A lone phenylalanine marks one end of this site, an otherwise largely aliphatic stretch of helices edged by glutamates and lysines. The target is a cyanobacterial (Nostocales) bacteriophage T5 Orf172 DNA-binding domain-containing protein, or possibly one domain of it.

Target sequence: MSQFVYIVRSGETNRYKIGMTKNIYQRFKKLQGTDAPYYINSIHHIKVINSRVIEKYLHNKYKSYQVKGEWFELNENLVKSVVKDMDFQGILQLAAELSIEELLELQMELIKLCHSKIAQTSEIHC

The starting design is a 76-residue minibinder with three helices: SVKEALRRIIKFIRKANPADALILLQVFLSAFEKHGVSPAAARAFVASFIFVLNANNGADDDDDDDDDDDDDDDDD

In silico complex, binder last:
């Protein structure tokens, strides 16, 4: 079952909702159908392993900007910071849950990138 | 899927700042320890990780304007 964290904007305001869901498209459709006077603009969403952990982290970190419920007043720089935090926290979860086989496969891919870079530099002297 | 997870991780490593990269490396090292992987394998992973990280950080002025339009609809 998929889990997602998202950030959406209310119209052209500086009000943003940071939430989680198991069905991202149903969630966006439901948000559009609320009685809000403005449309809902999707800013960012990511698929994660444990959305509750990441949502709680984001709500705690940005608590001083919270207005009501899961809504926050954020300027552009803060929105960029939230998006960066979402992506990083999602990557940390993926990394922590890799099996040994997946870790070794990642190592193989990193080695391939190292060899590809070395081969490119060697061609310069031809 | 596994391929997608690895792609996301590698893309992040190529663009990570040093502080975030260090935190991520610690997560990987903890996973190696949990699985009982040899210290030599862990050192090889660290070396490859650092090489990839430094290769991207040596690039000039990347604006990070990667257009990830990999969902180009299959329309002819």
């Amino acid at each position: 079952m998929s889990q997602f964290v998202y950030i959406v904007r209310s119209g052209e305001t500086n009000r943003y909702k940071i939430g989680m869901t198991k069905n991202i498209y149903q969630r966006f459709k439901k948000l559009q159908g609320t009685d809000a006077p403005y449309y809902i603009n999707s800013i960012h969403h990511i698929k994660v392993i444990n959305s509750r952990v990441i949502e709680k982290y984001l709500h705690n970190k940005y608590k001083s900007y919270q207005v009501k419920g899961e809504w926050f007043e954020l300027n552009e720089n803060l929105v960029k910071s939230v998006v960066k935090d979402m992506d990083f926290q999602g990557i940390l979860q993926l990394a922590a849950e890799l099996s040994i086989e997946e870790l070794l496969e990642l190592q193989m891919e990193l080695i391939k990138l190292c060899h590809s870079k070395i081969a490119q530099t060697s061609e310069i002297h031809c | 899927s596994v391929k997608e997870a690895l792609r996301r991780i590698i893309k992040f490593i190529r663009k990570a700042n040093p502080a975030d990269a260090l935190i991520l490396l610690q997560v990987f090292l903890s996973a190696f320890e949990k699985h009982g992987v040899s210290p030599a394998a862990a050192r090889a992973f660290v070396a490859s990780f650092i090489f990839v990280l430094n290769a991207n950080n040596g690039a000039d002025d990347d604006d990070d304007d990667d257009d990830d339009d990999d969902d180009d609809d299959d329309d002819d």

All structures and binding effects here are inferred by computation, not observed. Each candidate is compared with the parent, the best design so far. Substitutions are in the binder, and the residues they touch are the target's.

## Positions 9 and 12

What do Ile9Tyr and Phe12Pro do, where the first helix sets Ile9 against Ile91, Leu94, Leu98 and Leu106, and Phe12 against Phe88 and Ile91? The candidate comes out far behind in the prediction. Tyrosine hydrogen-bonds to the Ala95 backbone but leaves Leu94, while proline loses Phe88 and may disturb the helix.

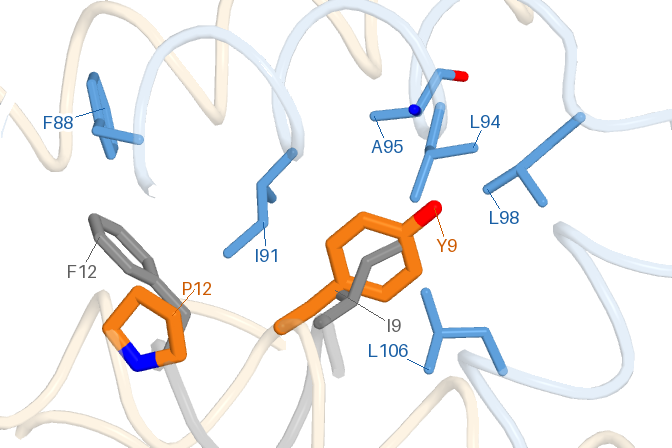
Ile9Tyr and Phe12Pro near Phe88, Ile91 and Ala95, with old side chains gray, new ones orange and target residues blue. Dashes in these pictures mark polar contacts in a single prediction; the text follows the consensus of the predictions, so the two can differ.

## Positions 9 and 51

What if Ile9Asn accompanies Phe51Tyr, which replaces a third-helix ring lying on Cys114, Lys117 and Ile118? Computed binding drops sharply. No reliable binding arrangement emerges, so contacts cannot explain it, though burying a polar amide among leucines is plausibly costly.

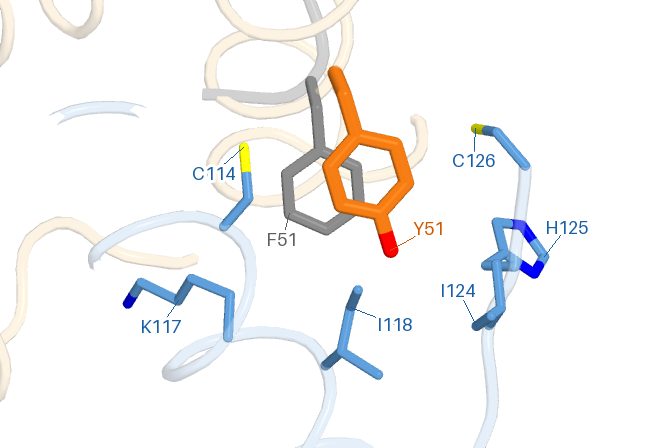
Phe51Tyr near Cys114, Lys117 and Ile118.

## Positions 12 and 41

How does Phe12Leu fare against Phe88 and Ile91, together with Ala41Met, where alanine grazes Gln107? The prediction puts it far behind. Leucine keeps both partners and methionine reaches Leu104, but binder Arg8 and Asp20 lose their polar links. The cause is unclear.

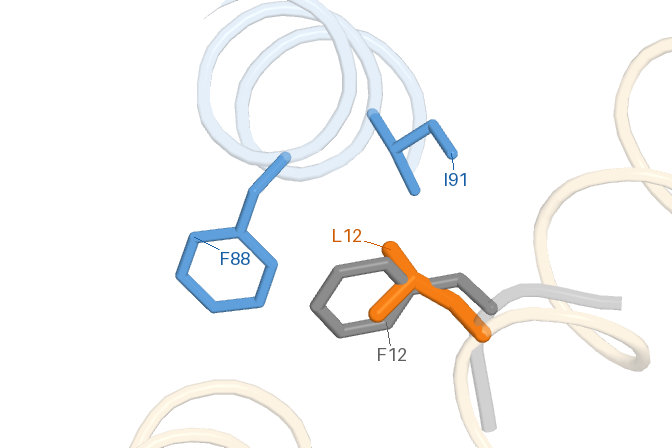
Phe12Leu beside Phe88 and Ile91.

## Positions 9 and 14

What follows from Ile9Ala in the hydrophobic cluster and Arg14Gln, where arginine only brushes Leu113? Computed binding goes down steeply. Glutamine is just as peripheral, while alanine hardly reaches Ile91, suggesting that the vacated space is the problem.

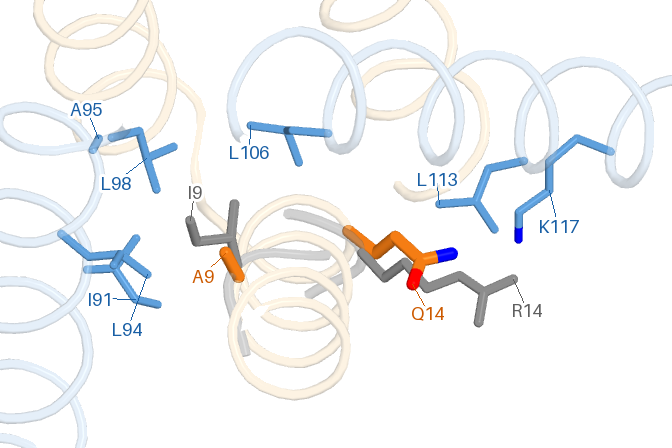
Ile9Ala and Arg14Gln with Ile91, Leu94, Leu98, Leu106 and Leu113.

## Positions 31 and 35

How does the second helix take Ala31Phe and His35Ala, where alanine skims Leu103 and histidine rests on Ile100? This candidate comes out behind in the prediction. The new ring meets Ala96 and Leu103, and Ala35 retains Ile100. However, binder Val27 loses Ala95 and Ala96, perhaps crowded out by the ring.

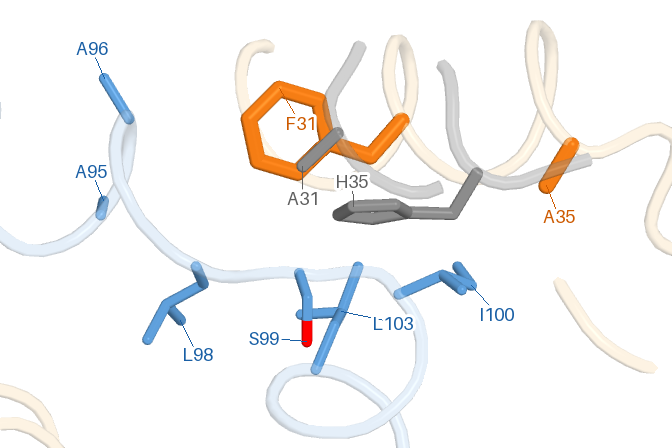
Ala31Phe and His35Ala near Ala96, Ile100 and Leu103.

## Positions 10 and 20

What about Ile10Phe and Asp20Tyr, when Ile10 touches Leu106 and Glu109, and Asp20 contacts Phe88 and forms a salt bridge with Lys84? Computed binding falls a long way. Tyrosine trades the bridge for a hydrogen bond to Asp85. Phe10 switches to Leu110, and neighboring binder residues lose contacts, hinting that its bulk unsettles the first helix.

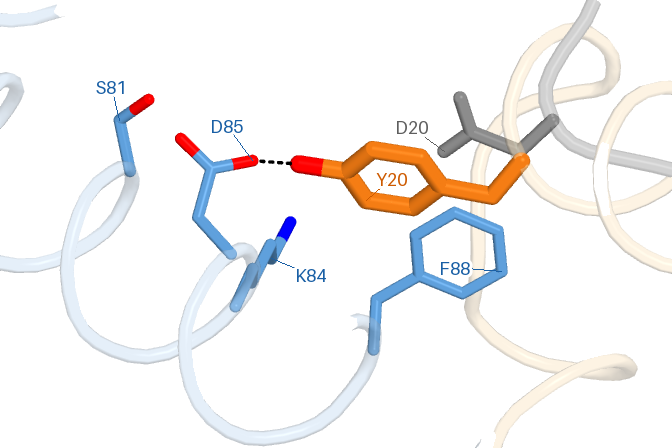
Asp20Tyr near Lys84, Asp85 and Phe88.

## Positions 20 and 24

What comes of Asp20Glu beside Lys84 and Phe88, with Leu24Tyr replacing a leucine on Ile91 and Leu92? The pair lands far behind in the prediction. The modelled placement is too uncertain to show contacts. Glutamate preserves the charge, so the larger, more polar tyrosine is the likelier suspect.

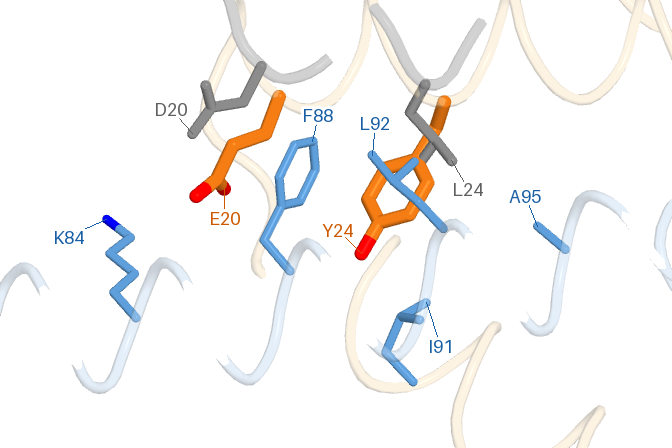
Leu24Tyr and Asp20Glu near Lys84, Phe88, Ile91 and Leu92.

## Positions 2 and 6

What happens with Val2Glu and Leu6Phe, where valine meets Glu102 and leucine covers Leu98, Glu105 and Leu106? Computed binding goes down. Glu2 scarcely touches Glu102, possibly through charge repulsion. Phe6 gains Glu102 but gives up Leu98, as does binder Ile9.

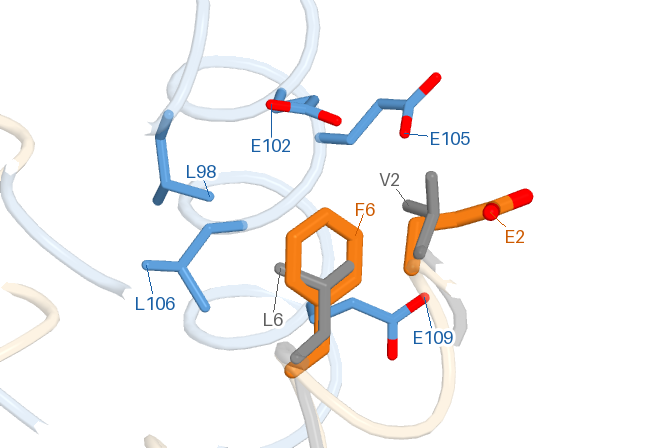
Leu6Phe and Val2Glu near Leu98, Glu102, Glu105 and Leu106.

## Positions 8 and 28

Arg8 hydrogen-bonds to the Lys47 backbone and leans on Leu94, while Phe28 spans Ala95, Leu103 and Leu106, so what do Arg8Val and Phe28Met do? They leave the candidate far behind in the prediction. Valine reaches only Ile91, and methionine misses Leu103. Either loss of coverage could be responsible.

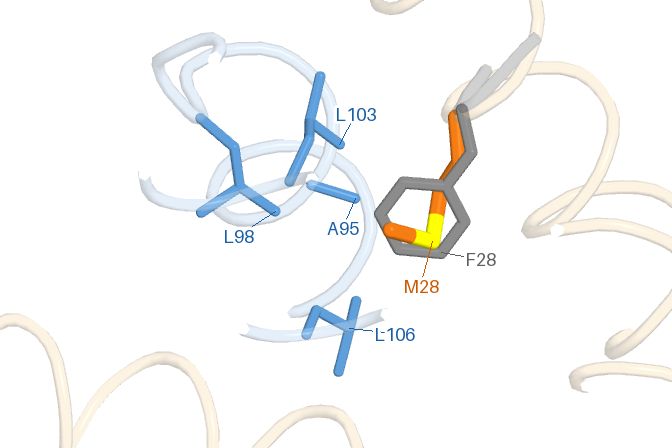
Phe28Met among Ala95, Leu103 and Leu106.

## Positions 9 and 52

What is the effect of Ile9Val in the cluster and Val52Ala, where valine touches Leu110 and Leu113? Computed binding declines. Val9 holds only Leu106 and Ala52 only Leu110, so even modest trimming seems to loosen the hydrophobic fit.

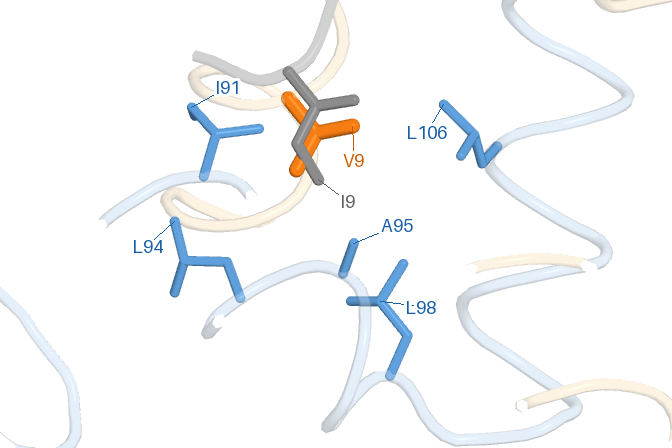
Ile9Val among Ile91, Leu94, Leu98 and Leu106.

## Positions 8 and 41

How does Arg8Leu do beside Lys47 and Leu94, paired with Ala41Arg near Gln107? The prediction is about level with the parent. Leucine keeps Leu94 without the hydrogen bond, and Arg41 meets Leu104. That bond may be dispensable, unless the new contact compensates.

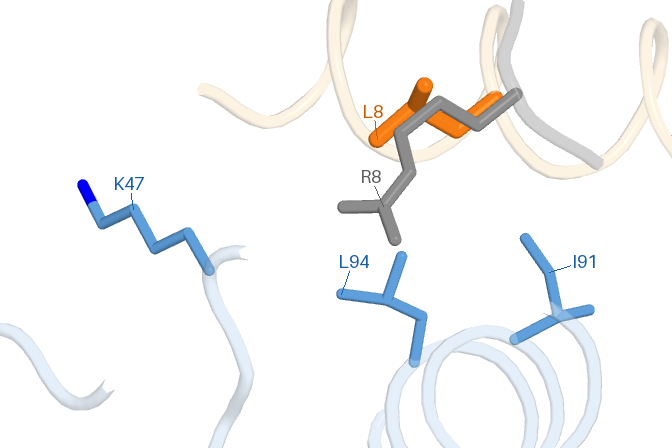
Arg8Leu near Lys47 and Leu94.

## Positions 14 and 48

What do Arg14Asp and Ser48Thr bring, where Arg14 grazes Leu113 and Ser48 lightly touches Leu110, Ile111 and Cys114? This candidate comes out ahead in the prediction and becomes the parent. Aspartate settles against Leu113 and forms a salt bridge with Lys117. Threonine hydrogen-bonds to Gln107 and fits against Leu110. Complementary charge and an extra methyl group could both contribute.

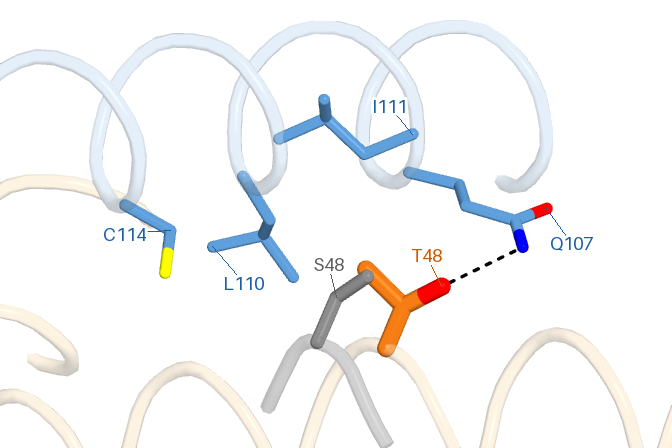
Ser48Thr near Gln107, Leu110, Ile111 and Cys114.

## Positions 20 and 75

How does Asp20Tyr fare by Lys84 and Phe88 when joined by Asp75Leu, in the tail that makes no lasting target contact? Computed binding is lower. Tyrosine again bonds to Asp85 in place of the Lys84 bridge, and binder Leu24 loses Leu92. With Leu75 still free, the ring is the more probable cause.

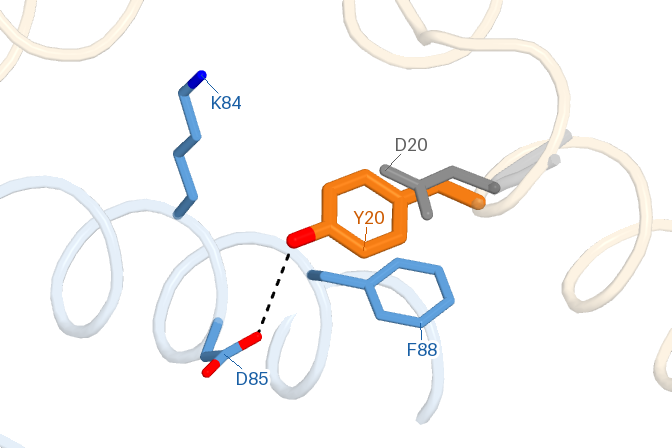
Asp20Tyr beside Lys84, Asp85 and Phe88.

## Positions 8 and 75

What changes with Arg8Lys, at the contact with Lys47 and Leu94, and Asp75Pro in the free tail? Computed binding holds roughly steady, and the parent stays. Lysine keeps Leu94 but drops the hydrogen bond, while proline makes no steady contact. Again, covering Leu94 appears more useful than the bond.

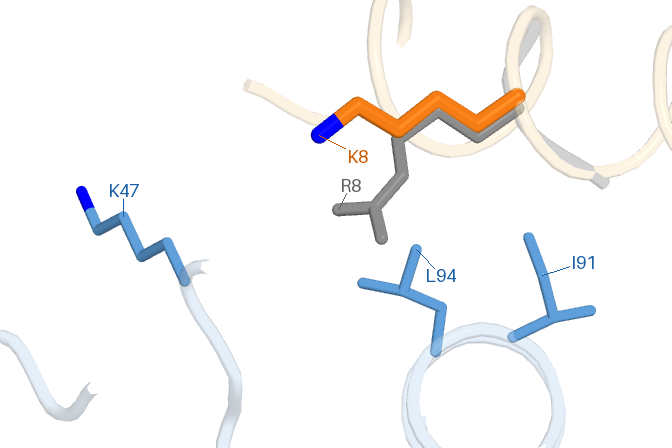
Arg8Lys near Lys47 and Leu94.

## Positions 27 and 28

What results from Val27Pro and Phe28Leu, where valine lies on Ala95 and Ala96, and the ring on Ala95, Leu103 and Leu106? The candidate trails far behind in the prediction. The binder shifts, proline only skims Leu92, and leucine misses Leu103, as methionine did. A mid-helix proline probably distorts this face, though the smaller side chain at 28 may also matter.

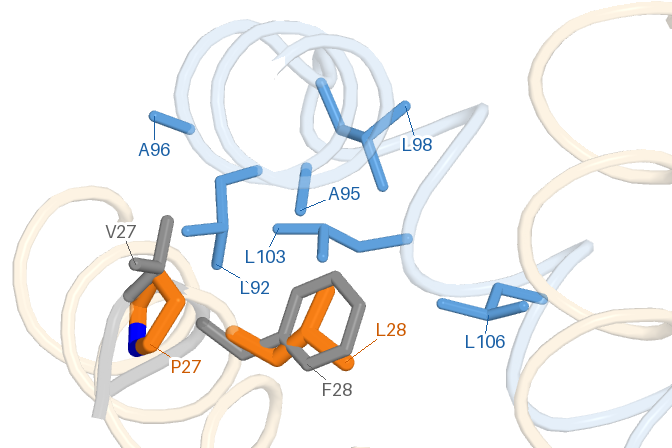
Phe28Leu and Val27Pro near Leu92, Ala95, Ala96, Leu103 and Leu106.

## Positions 6 and 59

And Leu6Pro with Ala59Leu, where the parent's Leu6 touches Leu98 and Glu105, and loop residue Ala59 has no stable partner? Computed binding goes up, making this the parent. Proline meets Glu102, Glu105 and Leu106, binder Lys3 gains Glu105, and Leu59 stays unengaged. Helices tolerate proline near their start, and its compact ring may seat better than phenylalanine did, though its effect is not isolated.

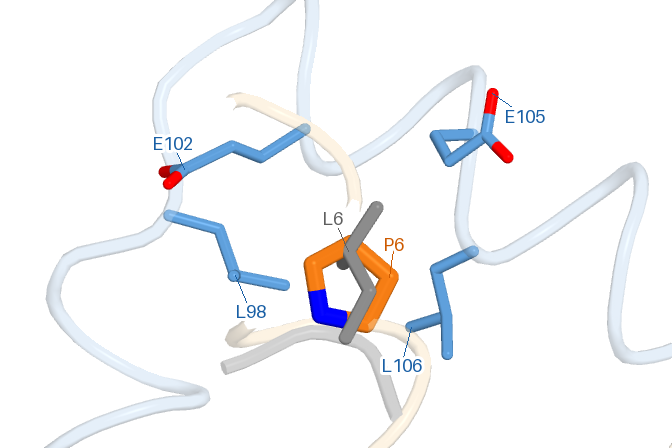
Leu6Pro near Leu98, Glu102, Glu105 and Leu106.

## Positions 8 and 55

What do Arg8Tyr and Ala55Trp offer, replacing arginine at Lys47 and Leu94, and alanine against Lys117? The pair comes out behind in the prediction. Tyrosine covers Ile91 and Leu94 without the hydrogen bond, and tryptophan adds Thr121 to Lys117. These broader contacts do not account for the decline.

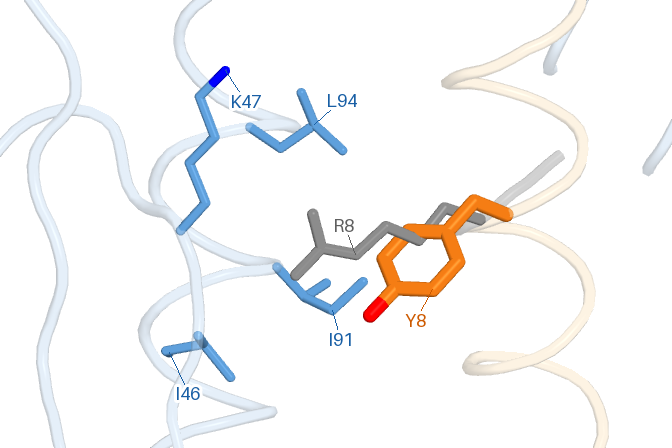
Arg8Tyr near Lys47, Ile91 and Leu94.

## What the target wants

The best design carries Leu6Pro, Arg14Asp, Ser48Thr and Ala59Leu, and comes out far ahead of the start in the prediction, with a confidently modelled interface.

Final sequence: SVKEAPRRIIKFIDKANPADALILLQVFLSAFEKHGVSPAAARAFVATFIFVLNANNGLDDDDDDDDDDDDDDDDD

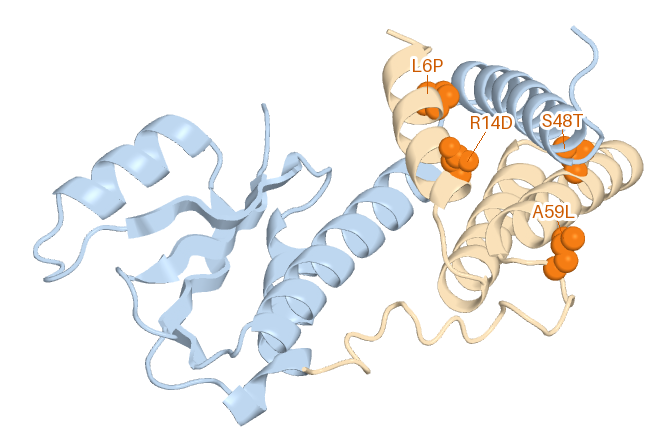
The whole final complex, target pale blue and binder pale orange, with side chains that differ from the start as orange spheres.

Because substitutions come in pairs, individual preferences remain inferences. The predictions favor a closely fitted hydrophobic core: binder Ile9 among target Ile91, Leu94, Leu98 and Leu106, Phe12 on target Phe88, and Phe28 on target Ala95 and Leu106. Aliphatic side chains at binder positions 10, 24, 27 and 52 support it, and Phe45, Phe49 and Phe51 extend it along the target helix from Leu106 to Ile118.

Around that core, they favor proline at binder position 6, aspartate at 14 facing target Lys117, and threonine at 48 against target Leu110. Position 8 accepts arginine, lysine or leucine covering target Leu94. They argue against shrinking the core residues, putting polar groups at 9, placing proline mid-helix, and adding aromatic bulk at 6, 10, 20, 24 or 31.